# Designing an antibody against L-threonylcarbamoyladenylate synthase

An aspartate sits in a loop beside a tyrosine, an acidic spot among the nonpolar and amide side chains of nearby helices. It marks our site on the target, L-threonylcarbamoyladenylate synthase from Saprospiraceae (the sequence may cover just one domain). All structures and binding outcomes here are computed, not measured.

Target sequence: MNKESLQKIIDQAVNVLHQGGVLLYPADTIWGIGCDALQAEAVKKVYEIKGRNYSKPLIVLVANLEQLFEVVTSVHPRIDTLLHFHERPLTVIYPAVREAYRHLAGPDGTIGVRVVKSGFCHELLETFGKPLVSTSANISGEPSPTKFGTISSEIISQVDYALPAFTEKEMTGTPSVIARYDANGELDFIRFVQ

Starting antibody Fv: VH: QVQLVESGGVVVQPGGSLRLSCAASGFDISESYMHWVRQAPGKGLEWVSLIHPETSYIHYSDSVKGRFTISRDNSKNSLYLQMNSLRTEDTALYYCAKVDLGIGLRYTMDAWGQGTLVTVSS VL: QSVLTQPPSASGTPGQRVTISCSGSSAGSDVKFPNWYQHLPGTAPKLLIYSSNQRHSGVPDRFSGSKSGTSASLAISGLQSEDEADYYCAAKDSGGSVVFGGGTKLTVL

Computed backbone of the complex, before any changes:
Amino acid sequence: MNKESLQKIIDQAVNVLHQGGVLLYPADTIWGIGCDALQAEAVKKVYEIKGRNYSKPLIVLVANLEQLFEVVTSVHPRIDTLLHFHERPLTVIYPAVREAYRHLAGPDGTIGVRVVKSGFCHELLETFGKPLVSTSANISGEPSPTKFGTISSEIISQVDYALPAFTEKEMTGTPSVIARYDANGELDFIRFVQ
Amino acid sequence: QVQLVESGGVVVQPGGSLRLSCAASGFDISESYMHWVRQAPGKGLEWVSLIHPETSYIHYSDSVKGRFTISRDNSKNSLYLQMNSLRTEDTALYYCAKVDLGIGLRYTMDAWGQGTLVTVSS
Amino acid sequence: QSVLTQPPSASGTPGQRVTISCSGSSAGSDVKFPNWYQHLPGTAPKLLIYSSNQRHSGVPDRFSGSKSGTSASLAISGLQSEDEADYYCAAKDSGGSVVFGGGTKLTVL
């Protein structure tokens, strides 16, 4: 894939996001559906497409620490260090979300955020310049979508822009590692990837 | 150099069947959403059906569902519309159209053929 | 099935700006990412505007698109005689079908 063609795809995706649209796109891990995290009406559409209970929070993807700080109020120094050195995709469940993103917080006030450090998804996030909502591109309860060809027609019919299948090249094909804070501010890893 | 050439439009009686073809060149139909759109005499454009490039996703307008079948043959780079149980209201100029996945939403039809005329009359 | 409403006709004189509207109802359709097509009789339809406001390759910049809520607009500035044509908006409905507006016949006086 040449850089000019990828940039045209990214530019179209960003235009859709700015207009409150829903994407089907390759995250760094698996295919996801998502939208502009600041647009609460778009977030509702993502839940509707997914068939997901509103009490089950979506995660947010960001390209860098600056975008992370737009979503969460603080990043413990250990988390900052881990994000610099952790090579596998890592989602952290943060205890406090900024007011602009409270519609994404779970019942306990927490929010899952992943810093995507490289690849097509990183370039999409950098060009968009704002946090992106993400959830896996399957109907709730069905297997994770590791290839475009396995994504259900119901999801494809309901999103506003489905990115081309060849953009999946750099996906890991497995869900991210998940960590959260414990009572002492230490990380508690609750999902591992082998 | 994208070209779409429809063929197979003829006069047919109500209740009859007809298969339309669309020969594509300058692109690979297996990599595009493909559409049929029709225009009845004196009327506007009406979407008929689409087929997805990467899955078996196929969708029909309510007016043709159950009577028409869209299909493609990648080895011939061709799109088809099998029309059964034809009605007088199916009389129209039938266009095929494509979507460039790199620039378009599912219905951004960036290239069209010239159409083939189907007349359903007794 | 959803309906996209366009005025059946519009007119203007050379050099003027003309706007053609396209409205969906809140009950059945939201004009979220409208496309606009130009259709000259005897020719294939031509994509003008996609994704609300993006001009297709080769379309003069005097054509522009916009949207607000449940409606979309195509604007033609510096109207020329060759702009006399039928204009259609299109969008996706909630069931995933493609919907065209009824079309607007533009007459250049």

Numbering runs sequentially along each chain. Binder residues are marked heavy or light; the rest are the target's. Each variant is built from, and compared with, the best so far, called the working design.

## 1. Heavy L101→V + heavy I103→L + light K32→R

Do these changes loosen the binder's hold?

No, the predicted hold becomes firmer, and this becomes the working design. In CDR-H3, heavy L101 only grazes target Y161 and P164, whereas valine nestles against I9, P164 and F166. Heavy 103 goes from brushing target Q12 to hydrogen bonding with it through its backbone.

In CDR-L1, light R32 keeps lysine's salt bridge to target D160 and adds a hydrogen bond to the G20 backbone, though it nears the like-charged K45. Arginine's broad tip can serve several partners, but no single change can claim the gain.

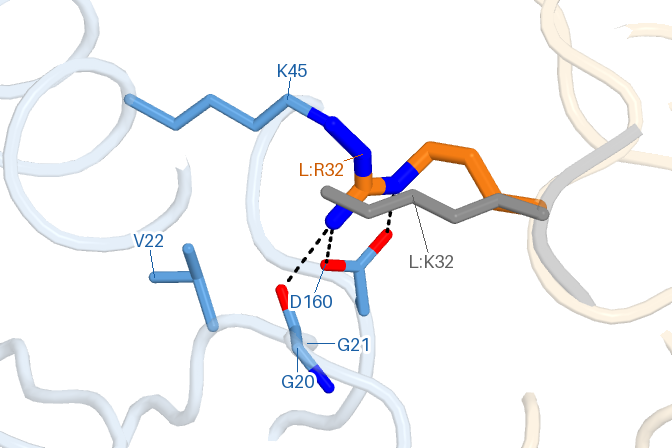
Light K32→R beside target G20, K45 and D160, with the old side chain gray, the new one orange and target residues blue. Throughout, dashed lines are the polar contacts of just the one model drawn; a bond that most other predictions lack is treated as absent in the text.

## 2. Heavy L103→F

If only improvements are worth making, does this change qualify?

It doesn't; predicted binding is about flat, and leucine stays. The ring adds packing against target K8, while the hydrogen bond to Q12 persists. That bond uses the binder's backbone, which may explain the indifference to this swap.

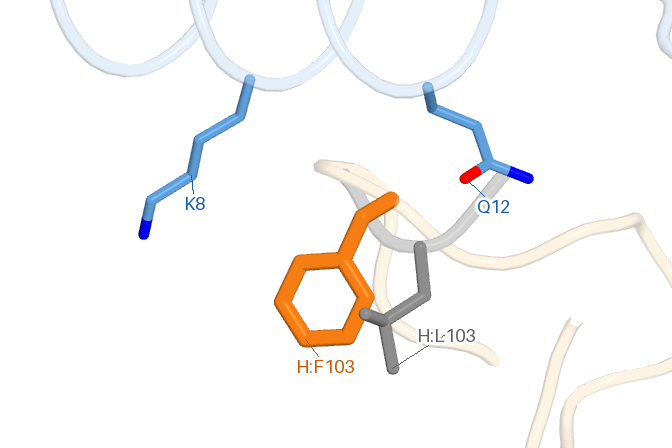
Heavy L103→F with target K8 and Q12.

## 3. Heavy Y57→W + light R32→Y

Would this pair be a gain or a loss?

A large predicted loss, so it is dropped. In the working design, heavy Y57 of CDR-H2 rests on target S153 and light R32 pairs with D160. The variant cannot be placed reliably, so its contacts are unknown. Removing the positive charge is a plausible cause, but the bulkier tryptophan could also matter.

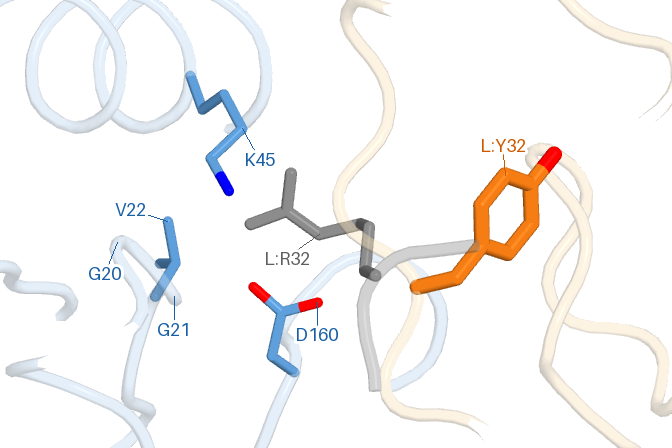
Light R32→Y with target G20, K45 and D160.

## 4. Light R32→H

Does histidine here weaken the hold?

Yes, the modelled hold is greatly reduced, and arginine stays. The salt bridge to target D160 and the bond to G20 disappear, leaving only a glancing contact with D160. Histidine is shorter and mostly neutral, so this lone change suggests that the position needs reach and positive charge.

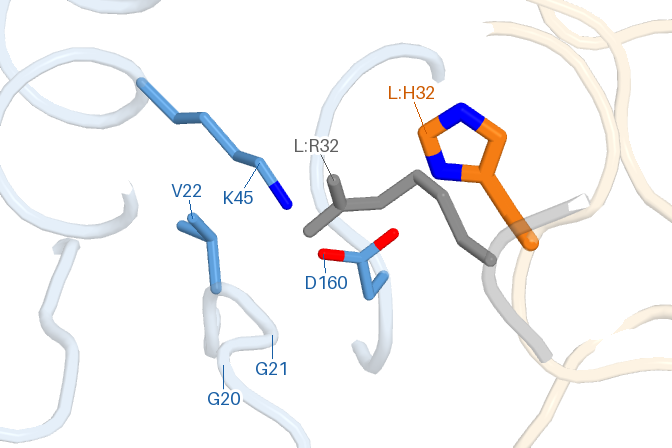
Light R32→H with target G20, K45 and D160.

## 5. Heavy L105→P + heavy R106→T

Does this CDR-H3 pair count as an improvement?

It does; predicted binding goes up, and both changes carry forward. Heavy 105 only skims target D160 and Y161 with either side chain. Heavy R106 gives up hydrogen bonds to the backbone of target I156 and S157, and threonine merely brushes A162.

Elsewhere, some packing on target F148, A165 and F166 goes, but the heavy V101 backbone now bonds to Y161, and light K92 to the V159 backbone. The pair may help indirectly, by reseating the loop.

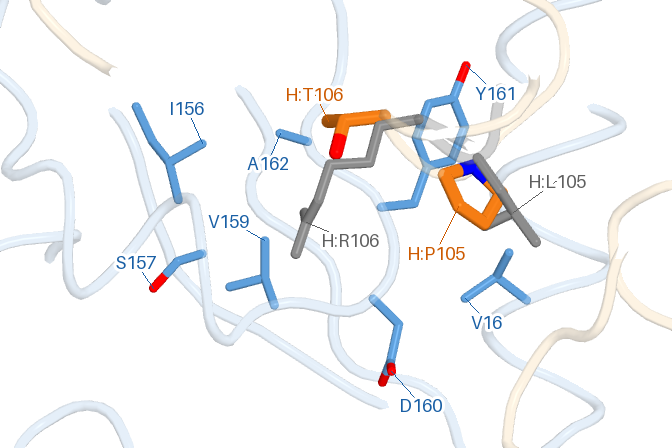
Heavy L105→P + heavy R106→T with target I156, S157, D160, Y161 and A162.

## 6. Heavy G104→S + heavy P105→L + light S52→N

Is this a gain or a loss for binding?

A predicted loss, and the working design stands. Heavy S104 leans on target Y161, which glycine scarcely reaches. Heavy 105 stays in faint contact with D160 and Y161, and light N52 in CDR-L2 keeps serine's hydrogen bond to Q19. These contacts don't explain the drop; losing proline's stiffness is one possibility.

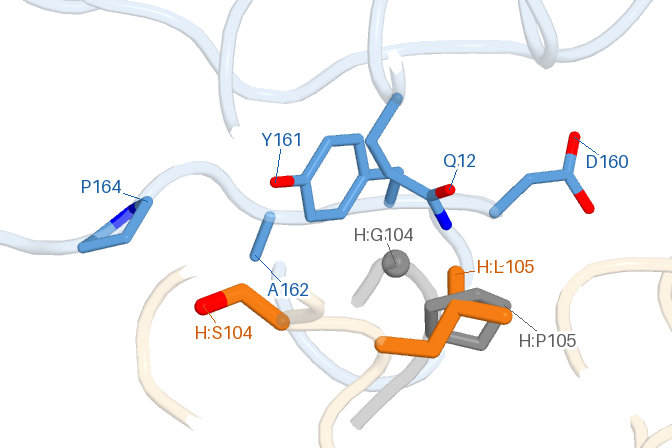
Heavy G104→S + heavy P105→L with target Q12, D160 and Y161.

## 7. Heavy H52→V + light S52→L

Do these changes reduce the binder's grip?

Yes, the predicted grip falls sharply, and neither is kept. No trustworthy pose emerges. Heavy H52 has no stable target contact in the working design, while light S52 hydrogen bonds to target Q19. Leucine's side chain cannot make that bond, though either change could be responsible.

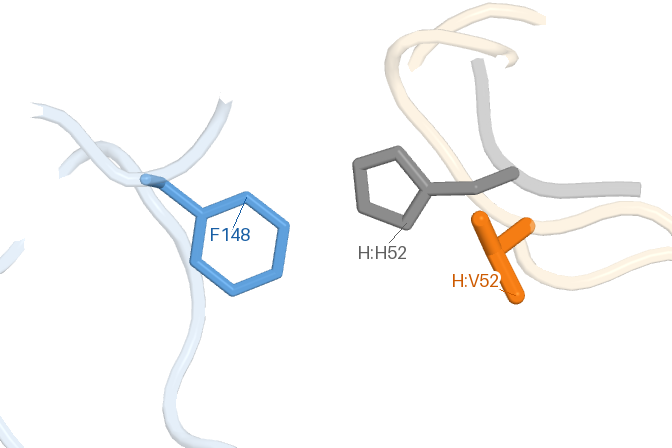
Heavy H52→V with target F148.

## 8. Heavy G104→P

Does this change earn a place in the design?

It does; computed binding rises, making this the working design. Glycine only grazes target Q12 and Y161, while proline packs against both and against V16. Heavy T106 also gains a backbone-to-backbone hydrogen bond with target D160 and a bond to the A162 backbone, and light Y50 bonds to Q12.

Proline probably both fills the space between helix and tyrosine and steadies CDR-H3. As the only change, it gets the credit.

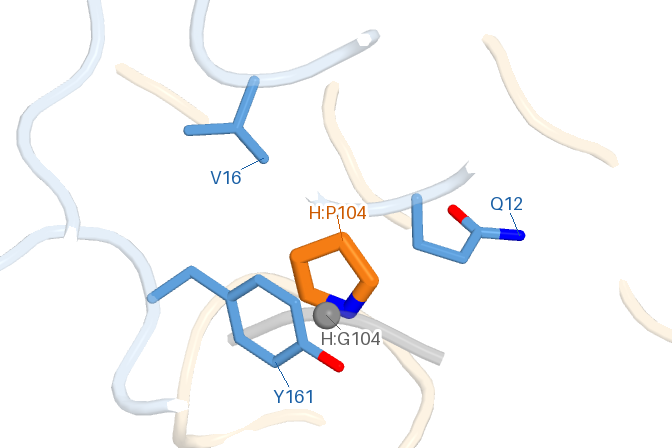
Heavy G104→P with target Q12, V16 and Y161.

## 9. Heavy G102→K + heavy L103→I + light S94→N

Would binding gain or lose from these three?

Neither, by prediction, so the working design is unchanged. Heavy K102 packs on target I9 and bonds through its backbone to Y161, where glycine makes only faint contacts. Heavy 103 trades a brush with Y161 for packing on Q12, and light 94 in CDR-L3 shifts from grazing Q158 to grazing K45. Added contacts need not bring a net benefit.

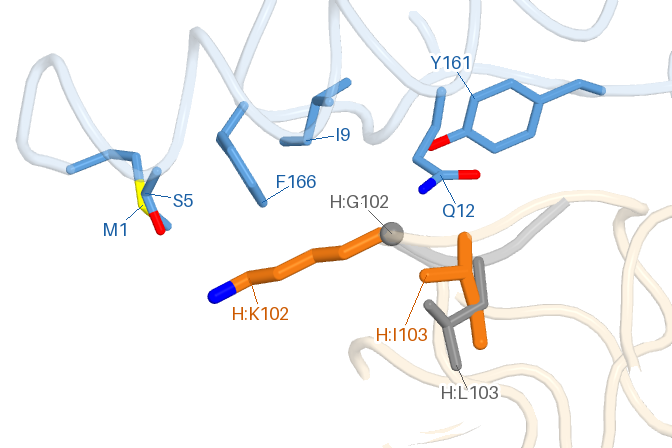
Heavy G102→K + heavy L103→I with target I9, Q12 and Y161.

## 10. Heavy P53→E

Does glutamate here loosen the hold?

Yes, the expected hold is reduced, and proline stays. Proline just touches target F148, while glutamate finds no lasting partner. Heavy H52, which by now packs on target S153 and I156, loses both, although heavy T55 and Y57 gain packing. Proline may matter mainly for shaping CDR-H2.

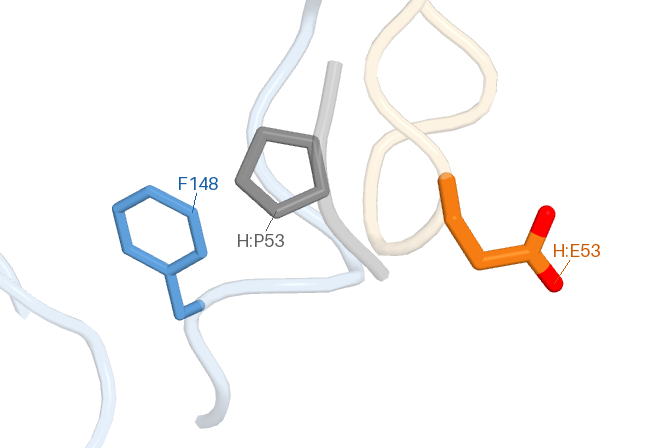
Heavy P53→E with target F148.

## 11. Light F33→L

Does leucine make the cut as an improvement?

It doesn't; predicted binding drops steeply, and phenylalanine stays. The CDR-L1 ring covers target V16, Q19, G21 and D160. Leucine loses G21, and a new bond from light K67 to the Q19 backbone doesn't compensate. A flat ring probably fits over the glycine better than a branched chain.

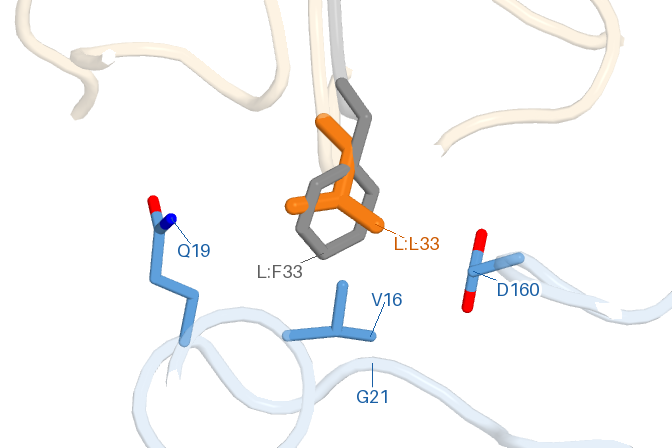
Light F33→L with target V16, Q19, G21 and D160.

## 12. Heavy Y57→H + heavy T106→V

Is this pair a gain or a loss?

A large modelled loss, so it is set aside. Heavy 57 still rests on target S153, but heavy V106 loses threonine's hydrogen bonds to the D160 and A162 backbone. Valine has a similar shape without the hydroxyl, which makes it the likelier cause, though it is not tested alone.

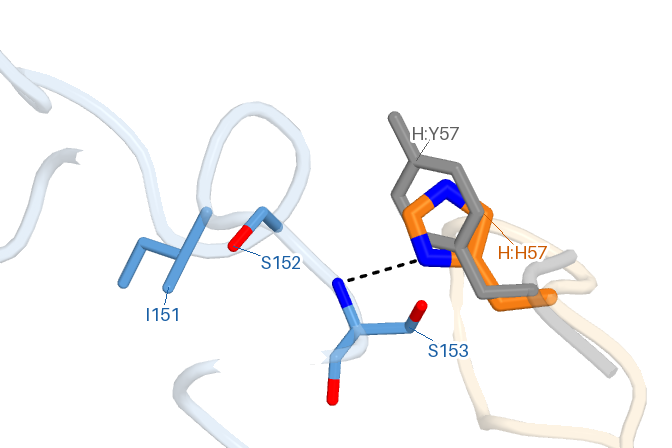
Heavy Y57→H with target I151, S152 and S153.

## 13. Heavy S32→N + heavy L103→P

Do these changes weaken the hold?

Yes, greatly in the prediction, and both are discarded. Heavy 32 in CDR-H1 has no consistent target contact either way, and heavy 103 stays peripheral, skimming target Y161 and now Q12. However, heavy T106 loses its backbone bond to D160, and CDR-H1 and CDR-H2 packing shifts. Another proline may distort CDR-H3, but the asparagine cannot be cleared.

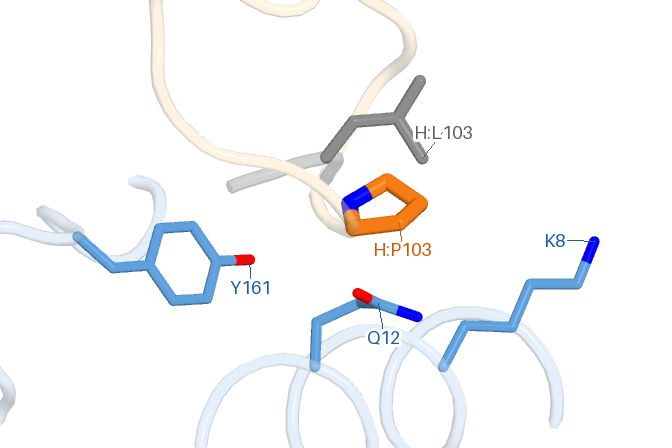
Heavy L103→P with target K8, Q12 and Y161.

## 14. Heavy P105→Y

Does tyrosine qualify as an improvement?

It doesn't; computed binding falls far, and proline stays. Tyrosine packs on target V16 and D160, whereas proline only grazes D160. Yet heavy V101 loses its bond to Y161, heavy Y33 leaves I156, and heavy H52 leaves S153. The bulky ring seems to gain local contact by unseating the rest.

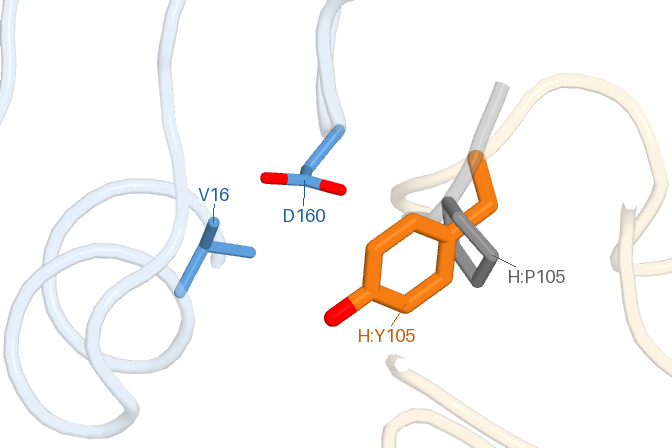
Heavy P105→Y with target V16 and D160.

## The final design

Variant 8 is the overall best, with a confidently modelled interface and far better predicted binding than the start. It carries heavy L101→V + I103→L + G104→P + L105→P + R106→T, along with light K32→R.

Final sequence: VH: QVQLVESGGVVVQPGGSLRLSCAASGFDISESYMHWVRQAPGKGLEWVSLIHPETSYIHYSDSVKGRFTISRDNSKNSLYLQMNSLRTEDTALYYCAKVDVGLPPTYTMDAWGQGTLVTVSS VL: QSVLTQPPSASGTPGQRVTISCSGSSAGSDVRFPNWYQHLPGTAPKLLIYSSNQRHSGVPDRFSGSKSGTSASLAISGLQSEDEADYYCAAKDSGGSVVFGGGTKLTVL

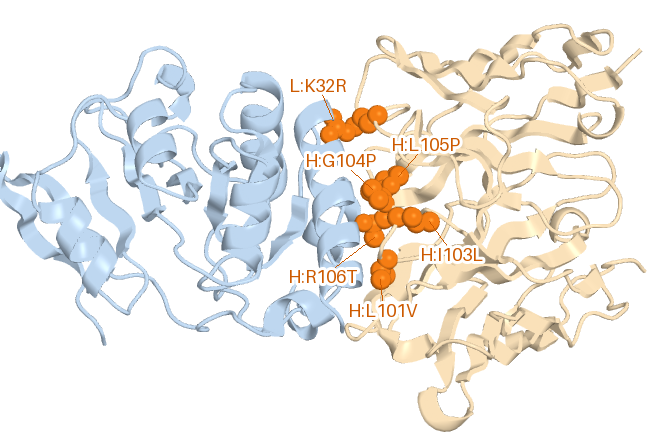
The final complex, with the target pale blue, the binder pale orange and side chains that differ from the start as orange spheres.

## What this target wants

The predictions favor a long, positive side chain at light 32 for target D160, and an aromatic ring at light 33 over V16, Q19 and G21. In CDR-H3, they favor proline at heavy 104 against target Q12, V16 and Y161, with a compact proline at heavy 105.

With less certainty, they favor valine at heavy 101 near target P164, threonine at heavy 106 for the D160–A162 backbone, and a hydrogen-bonding side chain at light 52 for Q19. Heavy Y33, H52 and Y57 cover target S153 and I156, apparently supported by heavy P53.

Heavy 103 tolerates leucine or phenylalanine, but proline there is suspect. The predictions argue against histidine at light 32, leucine at light 33, glutamate at heavy 53, and bulk at heavy 105 that adds local packing while displacing other contacts.